Interviewer: A histidine sits in a loop just past a helix on our target, a ribosomal L7Ae/L30e/S12e/Gadd45 domain-containing protein from Erysipelotrichaceae. The binder is a nanobody, numbered sequentially rather than by an antibody scheme.

The target sequence is MPADQILSLAQLCIKTGRYAKGDALLPSIQKEQARCVLVSDGCGANRAKKIQDKCAFYHIALIKLPAWQFDAISSKVNGAVAILDPGFASGIIKAALRKQNDPEIELFNLPELTNPKTSQ

The starting nanobody is EVQLVESGGGLVQAGGSLRLFCAASGFTFSSYWMAWLRQAPGKRREWVALISPRGTAVYADSVKDRFTISRDNAKNTVSLQMNSLKPEDTAIYFCARYGVRGFDLWGQGTQVTVSS

Predicted starting complex, target first:
């Protein structure tokens, strides 16, 4: 199941309250509090563009997910969420890197790495 | 001049600890993901730890909970604390900068040898 660990870690992080949504999201990037950002491909194009541009400027990892996956994260967030906790962000980023070959998940502002299990 | 210079390698007994340092110069260090990679004799180079510009660290499974990557953006340094070292950690360790499409700047490497 693609992005299962991305979703479960995001769900747990949101339960701790260490996230930013809505009007707080862009300020969390600008204040260097965001450690990674998840964006739904169902997010409005104007909002998604602003988030993507700010993440690029502030060098924040950005993970774009299909809407059906994003919508399973939490009813508290809509379209996009910033993860403020370094530990949860680290796990989410690692899980996203394992999915770098999944065409439904787009990764921005993070390294592209080879899968260590495939030697050929 | 753009460069990375590693230090801190050496010989250590299994179970021991070692701290590697990397000094960066000639570029805006705080804007880049930095990494430690290693290459054991006869093996391909593999990443072991990554750190984002903002300090979020990511580890390969083989070193998780034993290695800690950190950075000091004011001093343009990245370091790797290696604990509970095993003979299979023996390798040349490289500091690297991750650019737009891959690791685009490398140090010369520092040898770490873990004896049993």
């Amino acid at each position: 199941m693609p992005a299962d660990q991305i979703l479960s870690l995001a769900q747990l992080c949101i339960k701790t309250g260490r996230y930013a949504k809505g009007d707080a999201l862009l300020p969390s990037i600008q204040k260097e509090q965001a450690r990674c950002v998840l964006v739904s491909d169902g997010c409005g194009a104007n909002r998604a563009k602003k988030i993507q541009d700010k993440c690029a400027f502030y060098h924040i990892a950005l993970i774009k997910l299909p809407a059906w996956q994003f919508d399973a994260i939490s009813s508290k967030v809509n379209g996009a969420v910033a993860i403020l906790d370094p530990g949860f962000a680290s796990g989410i980023i690692k899980a996203a890197l394992r999915k770098q070959n999944d065409p439904e998940i787009e990764l921005f502002n993070l390294p592209e790495l080879t899968n260590p299990k495939t030697s050929q | 001049e753009v460069q990375l210079v590693e230090s801190g390698g050496g010989l250590v007994q299994a179970g021991g600890s070692l701290r590697l340092f990397c000094a960066a110069s000639g570029f805006t260090f705080s804007s880049y993901w930095m990494a430690w990679l290693r290459q054991a004799p006869g093996k391909r180079r593999e990443w072991v730890a990554l750190i984002s510009p903002r300090g979020t660290a990511v580890y390969a499974d083989s070193v998780k909970d034993r290695f800690t990557i950190s950075r000091d953006n004011a001093k343009n340094t990245v370091s790797l604390q290696m604990n509970s070292l095993k003979p299979e950690d023996t390798a040349i360790y490289f500091c690297a900068r991750y650019g737009v499409r891959g690791f685009d700047l490398w140090g010369q490497g520092t040898q770490v040898t873990v004896s049993s």

How do they meet?

Designer: Every structure and outcome here is predicted, and none is measured. That histidine, target H59, touches CDR1 and CDR2. CDR2 also lies along the target helix carrying S90, I93 and K94, while binder W33 and CDR3 meet the target loop around P111. Each round is compared with the parent sequence, the best design so far.

Interviewer: What does R to Q at position 54 do?

Designer: It comes out behind in the prediction. This CDR2 arginine forms a salt bridge with target E32 and a hydrogen bond to the target Y58 backbone. Neutral glutamine only grazes target K94, in a different pose.

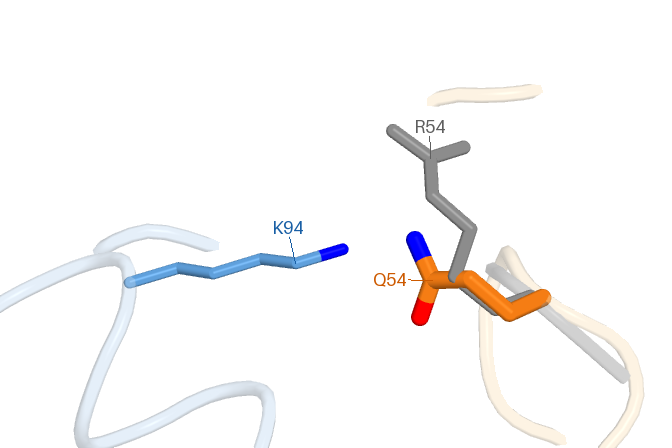
R to Q at position 54 near target K94, with the old side chain gray, the new one orange and target residues blue. The close-ups each come from a single predicted structure, whose polar contacts are dashed; only those that persist from model to model count as bonds in the text.

Interviewer: How about S to T at position 31, W to H at 33 and Y to N at 98?

Designer: Computed binding goes down sharply, with no reliable pose. Binder W33 covers target I93, L110 and P111, and binder Y98 lies against target P111 and E112. Smaller polar replacements probably cover that largely nonpolar surface poorly.

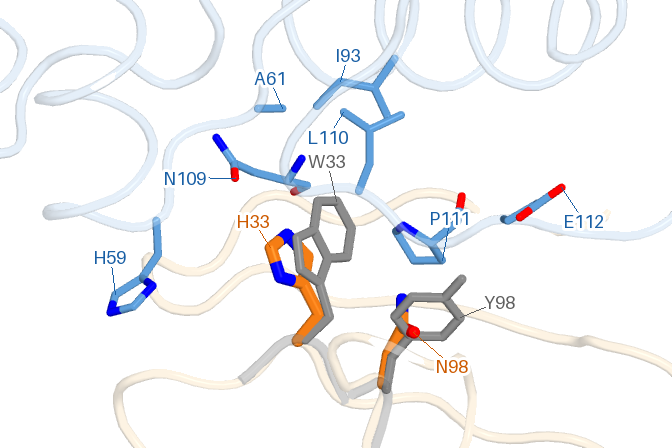
W to H at 33 and Y to N at 98, with target I93, P111 and E112.

Interviewer: And S to L at position 31?

Designer: That is computed to be strongly unfavorable. Leucine lacks the hydroxyl with which serine can hydrogen-bond to target H59, though that may not fully explain why no dependable pose emerges.

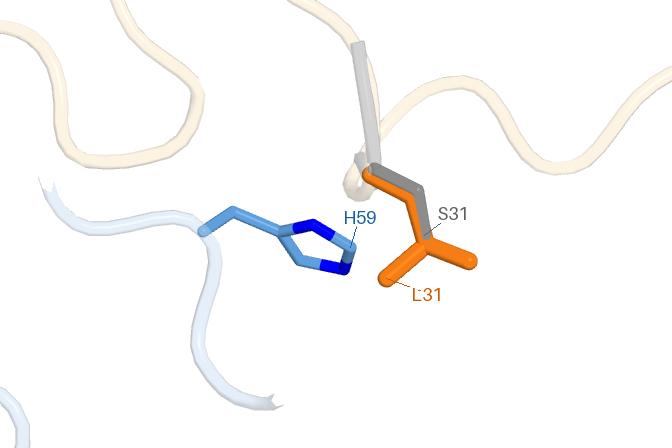
S to L at 31, beside target H59.

Interviewer: What about V to P at position 58, Y to S at 59 and Y to L at 98?

Designer: The modelled interface deteriorates badly, leaving the placement uncertain. Binder V58 rests on target I93 and K94, and the neighboring binder backbone bonds to K94. Proline might distort that stretch, but losing the ring at 98 could also matter.

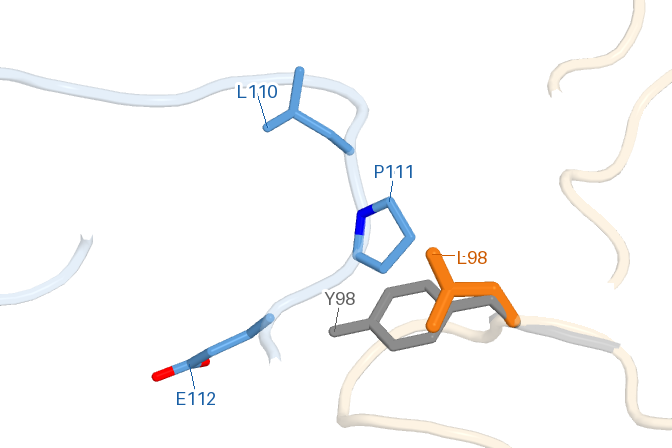
Y to L at 98, with target L110, P111 and E112.

Interviewer: Suppose we combine S to L at position 31, R to Q at 54 and T to V at 56?

Designer: This comes out ahead in the prediction and becomes the parent sequence. Leucine rests on target H59. Glutamine gives up the salt bridge but touches target I60 and hydrogen-bonds with target R35, Y58 and H59. Valine, a nonpolar counterpart of threonine, keeps target A89 and S90 and adds R35. The first two replacements each lose alone, so their effects appear to depend on their neighbors.

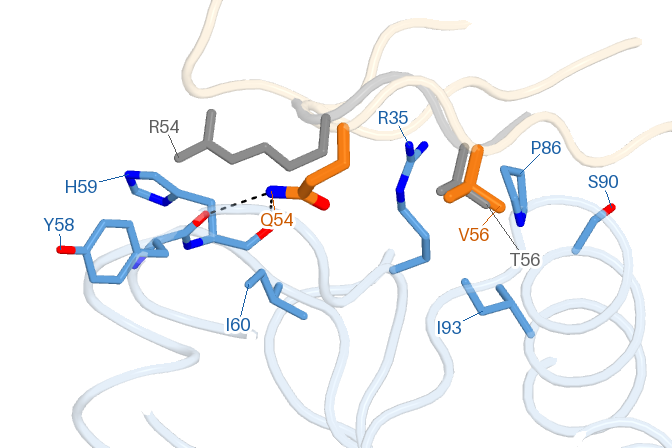
R to Q at 54 and T to V at 56, with target R35, Y58, H59, I60 and S90.

Interviewer: From there, W to V at position 33, A to S at 57 and Y to Q at 98?

Designer: The result falls far behind in the prediction, without a credible pose. Binder A57 bonds to target S90 through its backbone, which serine could also do, so I suspect the loss of the aromatic rings around target P111.

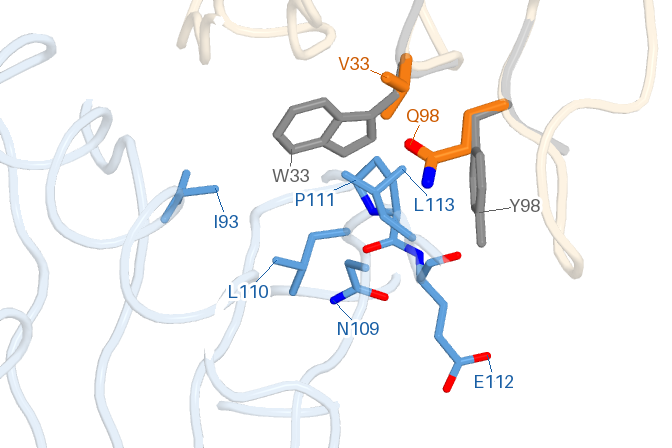
Y to Q at 98 and W to V at 33, with target I93, P111 and E112.

Interviewer: What follows from L to M at position 31, P to L at 53 and F to V at 103?

Designer: Computed binding goes down steeply. The new leucine keeps proline's contact with target H59, but methionine scarcely reaches it. In CDR3, the short valine loses phenylalanine's contact with target L113, and binder Y98 loses its bond to the target E112 backbone.

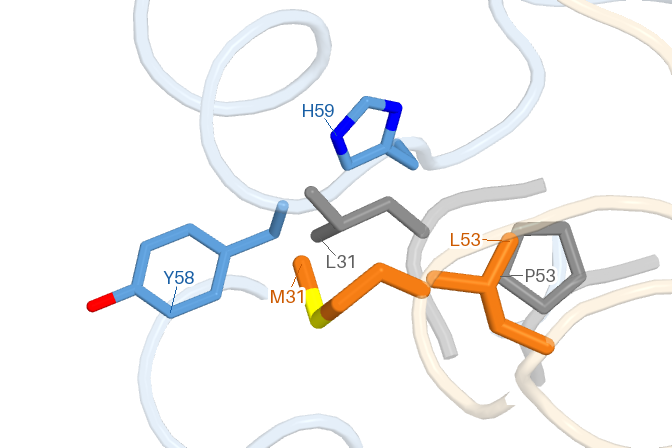
P to L at 53 and L to M at 31, with target Y58 and H59.

Interviewer: And Q back to R at position 54?

Designer: It is computed to be highly unfavorable, and no pose is trustworthy. Glutamine's bonds around target R35 and H59 may suit this parent sequence better than a longer, charged side chain does.

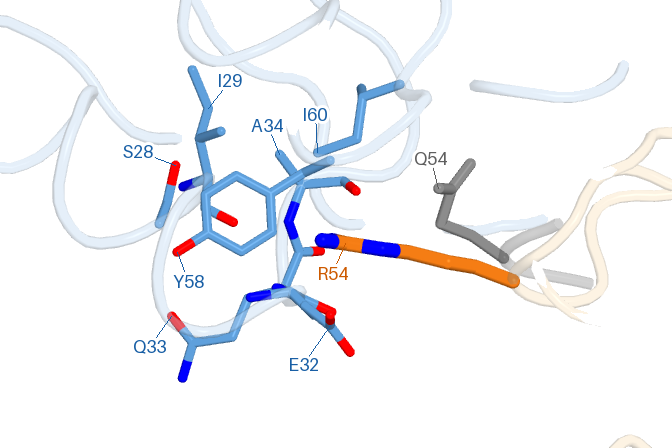
Q to R at 54, with target E32, Y58 and I60.

Interviewer: What happens with V to L at position 56?

Designer: The modelled interface deteriorates markedly. Leucine reaches additional target residues, P86 and I93, but binder W33 loses I93, and binder Q54 loses its bonds to target R35 and H59. The extra bulk seems to displace useful neighbors.

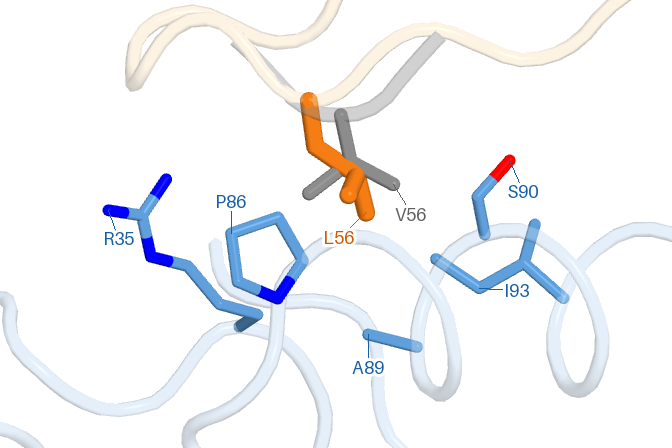
V to L at 56, with target R35, P86, A89, S90 and I93.

Interviewer: Take W to P at position 33, V to L at 56 and Y to W at 98.

Designer: They come out far behind in the prediction, with no convincing pose. The leucine already loses alone, and proline can offer neither tryptophan's broad face nor its side-chain bond to the target N109 backbone.

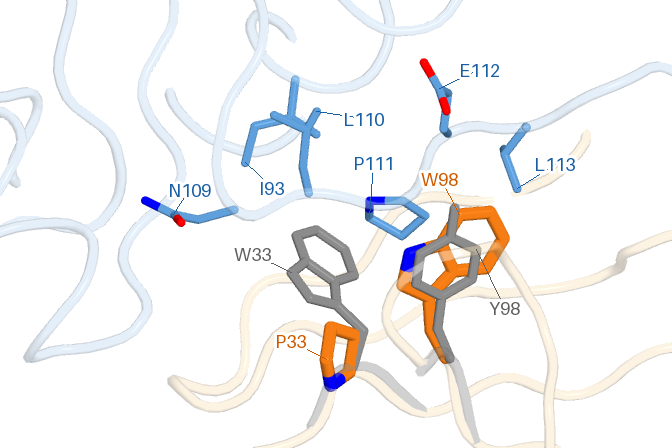
Y to W at 98 and W to P at 33, with target I93, N109 and P111.

Interviewer: How does F to W at position 103 fare?

Designer: Computed binding goes up, and the replacement joins the parent sequence. Phenylalanine touches target L113, whereas tryptophan settles against target P111. A broad aromatic face often pairs well with a proline ring, which may explain the gain.

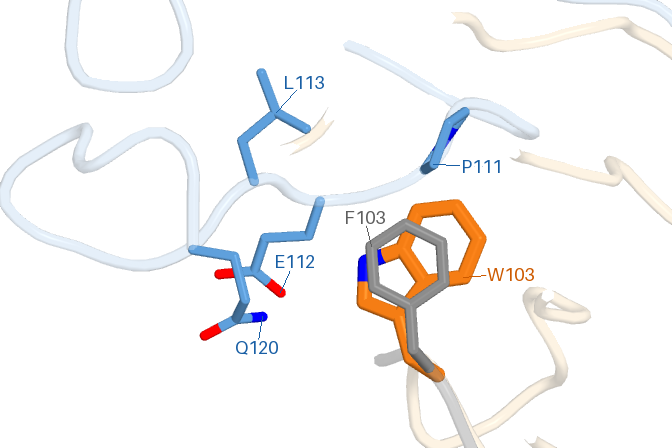
F to W at 103, with target P111, E112 and L113.

Interviewer: What about L to K at position 31, W to E at 33 and P to D at 53?

Designer: Together they are computed to be very unfavorable, and the pose is unresolved. Charges replace nonpolar groups that rest on target H59, I93 and P111, and burying those charges would probably be costly.

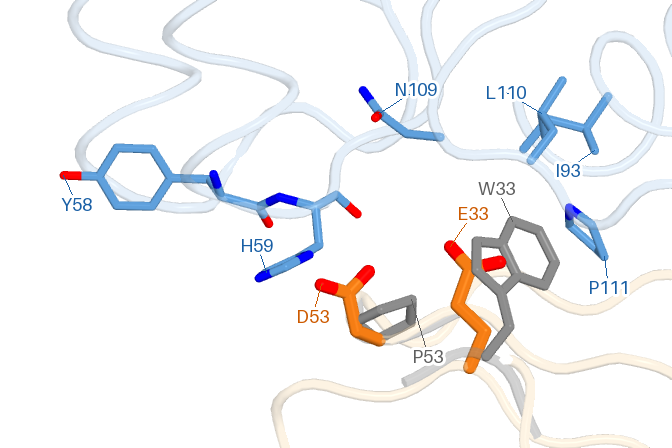
W to E at 33 and P to D at 53, with target H59, I93 and P111.

Interviewer: And L to I at position 31, P to G at 53 and Y to H at 59?

Designer: The modelled interface improves, giving a new parent sequence. Isoleucine touches target Y58 as well as H59, and the binder's new histidine retains the backbone bond to target K94. Glycine gives up proline's contact, perhaps making room: binder Y32 and W33 now engage target H59, although binder Q54 stops bonding to it. Binder L50 also gains target P111. The credit cannot be divided among the replacements.

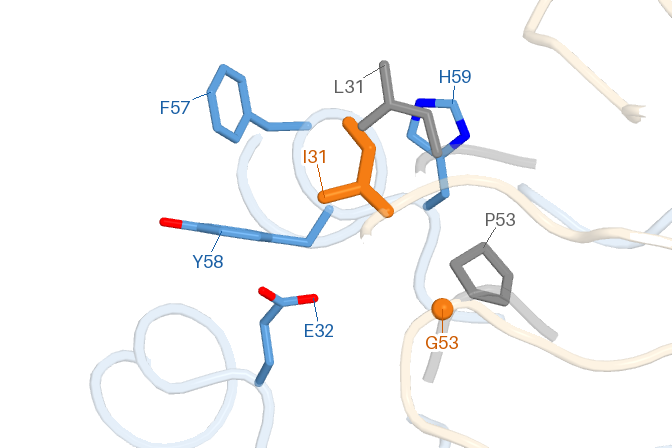
L to I at 31 and P to G at 53, with target Y58 and H59.

Interviewer: Then S to Y at position 30, I to L at 31 and W to F at 103?

Designer: That comes out behind in the prediction. Position 30 only brushes target E32 either way, and leucine keeps target Y58 and H59, adding a backbone bond. The likelier cost is in CDR3. In this parent sequence, tryptophan touches target P111 and P116 and bonds to the E112 backbone, whereas phenylalanine finds no stable contact. Binder Y98 also loses target L110.

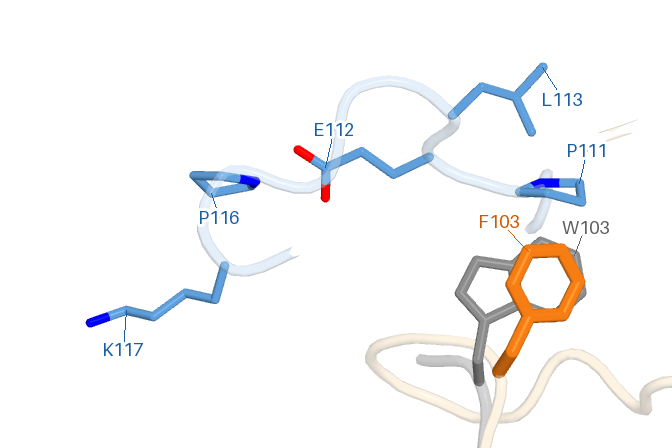
W to F at 103, with target P111, E112 and P116.

Interviewer: What of Y to E at position 32, L to E at 50 and Y to R at 98?

Designer: Computed binding goes down heavily, with no well-defined pose. The original side chains lie against target H59 and the stretch from L110 to L113, surfaces that seem ill suited to charged partners.

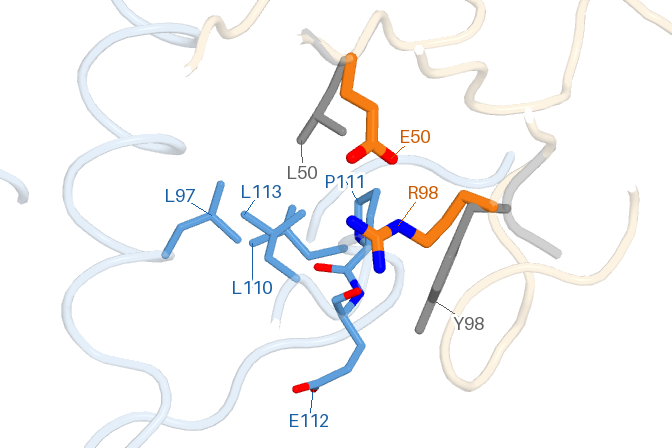
Y to R at 98 and L to E at 50, with target L110, P111 and L113.

Interviewer: How about V to A at position 56, Y to F at 98 and D to Y at 104?

Designer: The modelled interface deteriorates severely, and the placement is unreliable. Alanine offers the target helix less surface, and phenylalanine lacks the hydroxyl that may bond to target E112. Binder D104 hardly meets target S119, so contacts say little about that replacement.

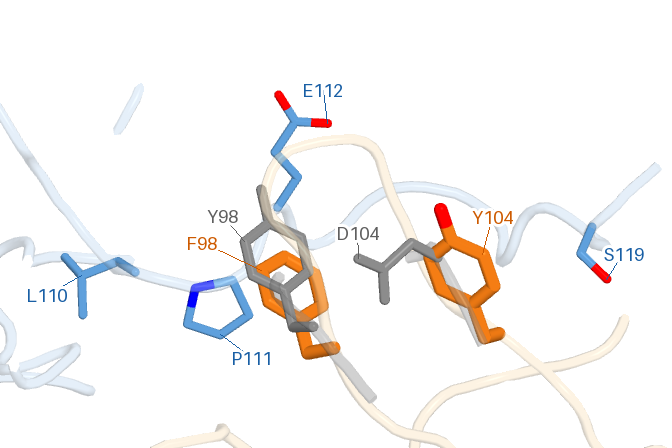
Y to F at 98 and D to Y at 104, with target E112 and S119.

Interviewer: And I to S at position 31, Q to R at 54 and W to F at 103?

Designer: These land far behind in the prediction. Arginine restores the salt bridge with target E32, but serine loses target Y58, and phenylalanine trades the target prolines for L113. Binder Y32 and W33 also let go of target H59. The salt bridge apparently cannot compensate.

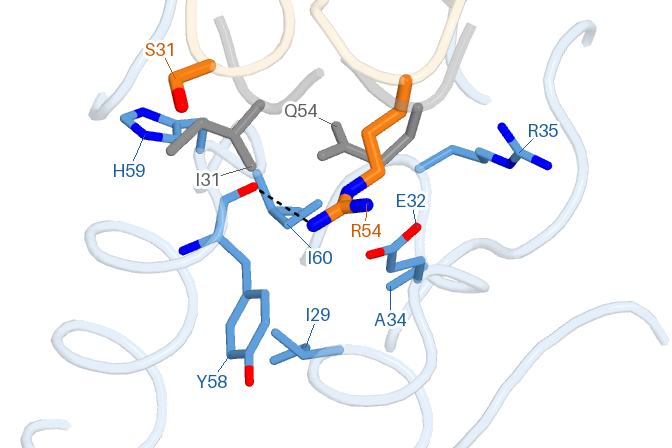
Q to R at 54 and I to S at 31, with target E32, Y58 and H59.

Interviewer: What comes of L to W at position 50, V to M at 56 and D to Y at 104?

Designer: The combination is computed to be deeply unfavorable, with no secure pose. Binder L50 already touches target P111 and L113, and binder V56 fits against the target helix, so crowding is plausible.

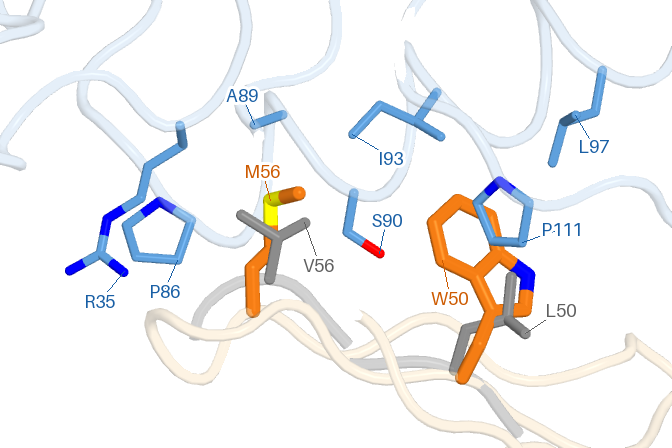
V to M at 56 and L to W at 50, with target A89, I93 and P111.

Interviewer: And L to K at position 50?

Designer: Computed binding goes down drastically, and no pose can be trusted. Lysine would probably bury a charge against target P111 and L113, where leucine offers a matching nonpolar surface.

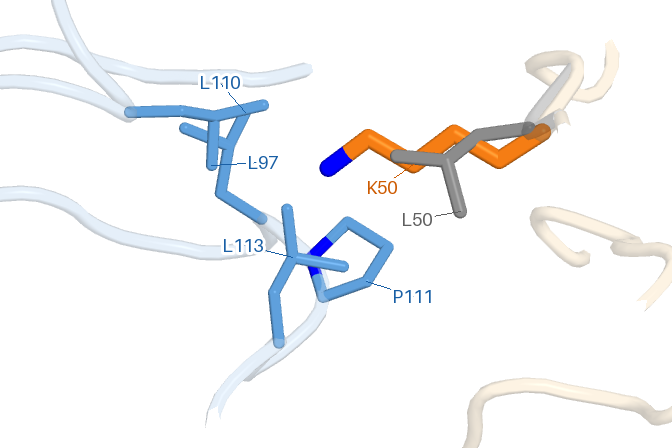
L to K at 50, with target P111 and L113.

Interviewer: Which design is best overall?

Designer: The one carrying I31, G53, Q54, V56, H59 and W103. It comes out far ahead of the start in the prediction, with a confidently modelled interface.

Its sequence is EVQLVESGGGLVQAGGSLRLFCAASGFTFSIYWMAWLRQAPGKRREWVALISGQGVAVHADSVKDRFTISRDNAKNTVSLQMNSLKPEDTAIYFCARYGVRGWDLWGQGTQVTVSS

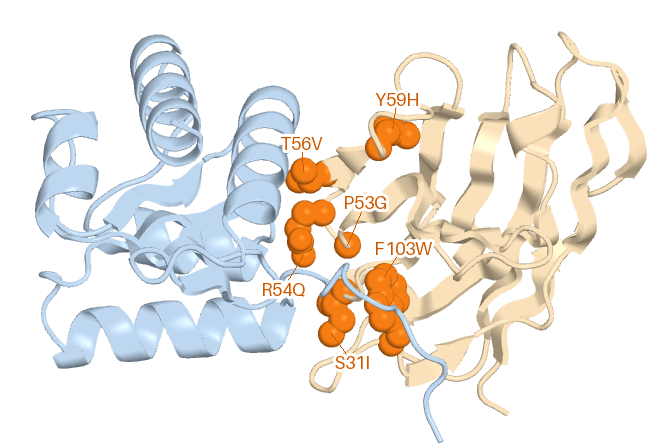
The final complex, with the target pale blue, the binder pale orange and side chains that differ from the start as orange spheres.

Interviewer: So what does this target want from a binder?

Designer: The predictions favor aromatic and nonpolar cover for the target loop around P111, supplied by binder W33, L50, Y98 and W103. Single replacements support L50 and W103, while W33 and Y98 change only in groups, all of which lose.

Around target Y58 and H59, they favor nonpolar I31, aromatic Y32 and small G53 together, with neutral, hydrogen-bonding Q54 once V56 is present. Along the target helix, the binder keeps compact V56 and V58, backbone bonds from positions 57 and 59, and salt bridges from D61 to target K94 and R98.

They disfavor charges on the nonpolar surfaces, extra bulk at binder position 56 and removing the rings at 33 and 98. A replacement that loses alone may still belong in a favorable combination.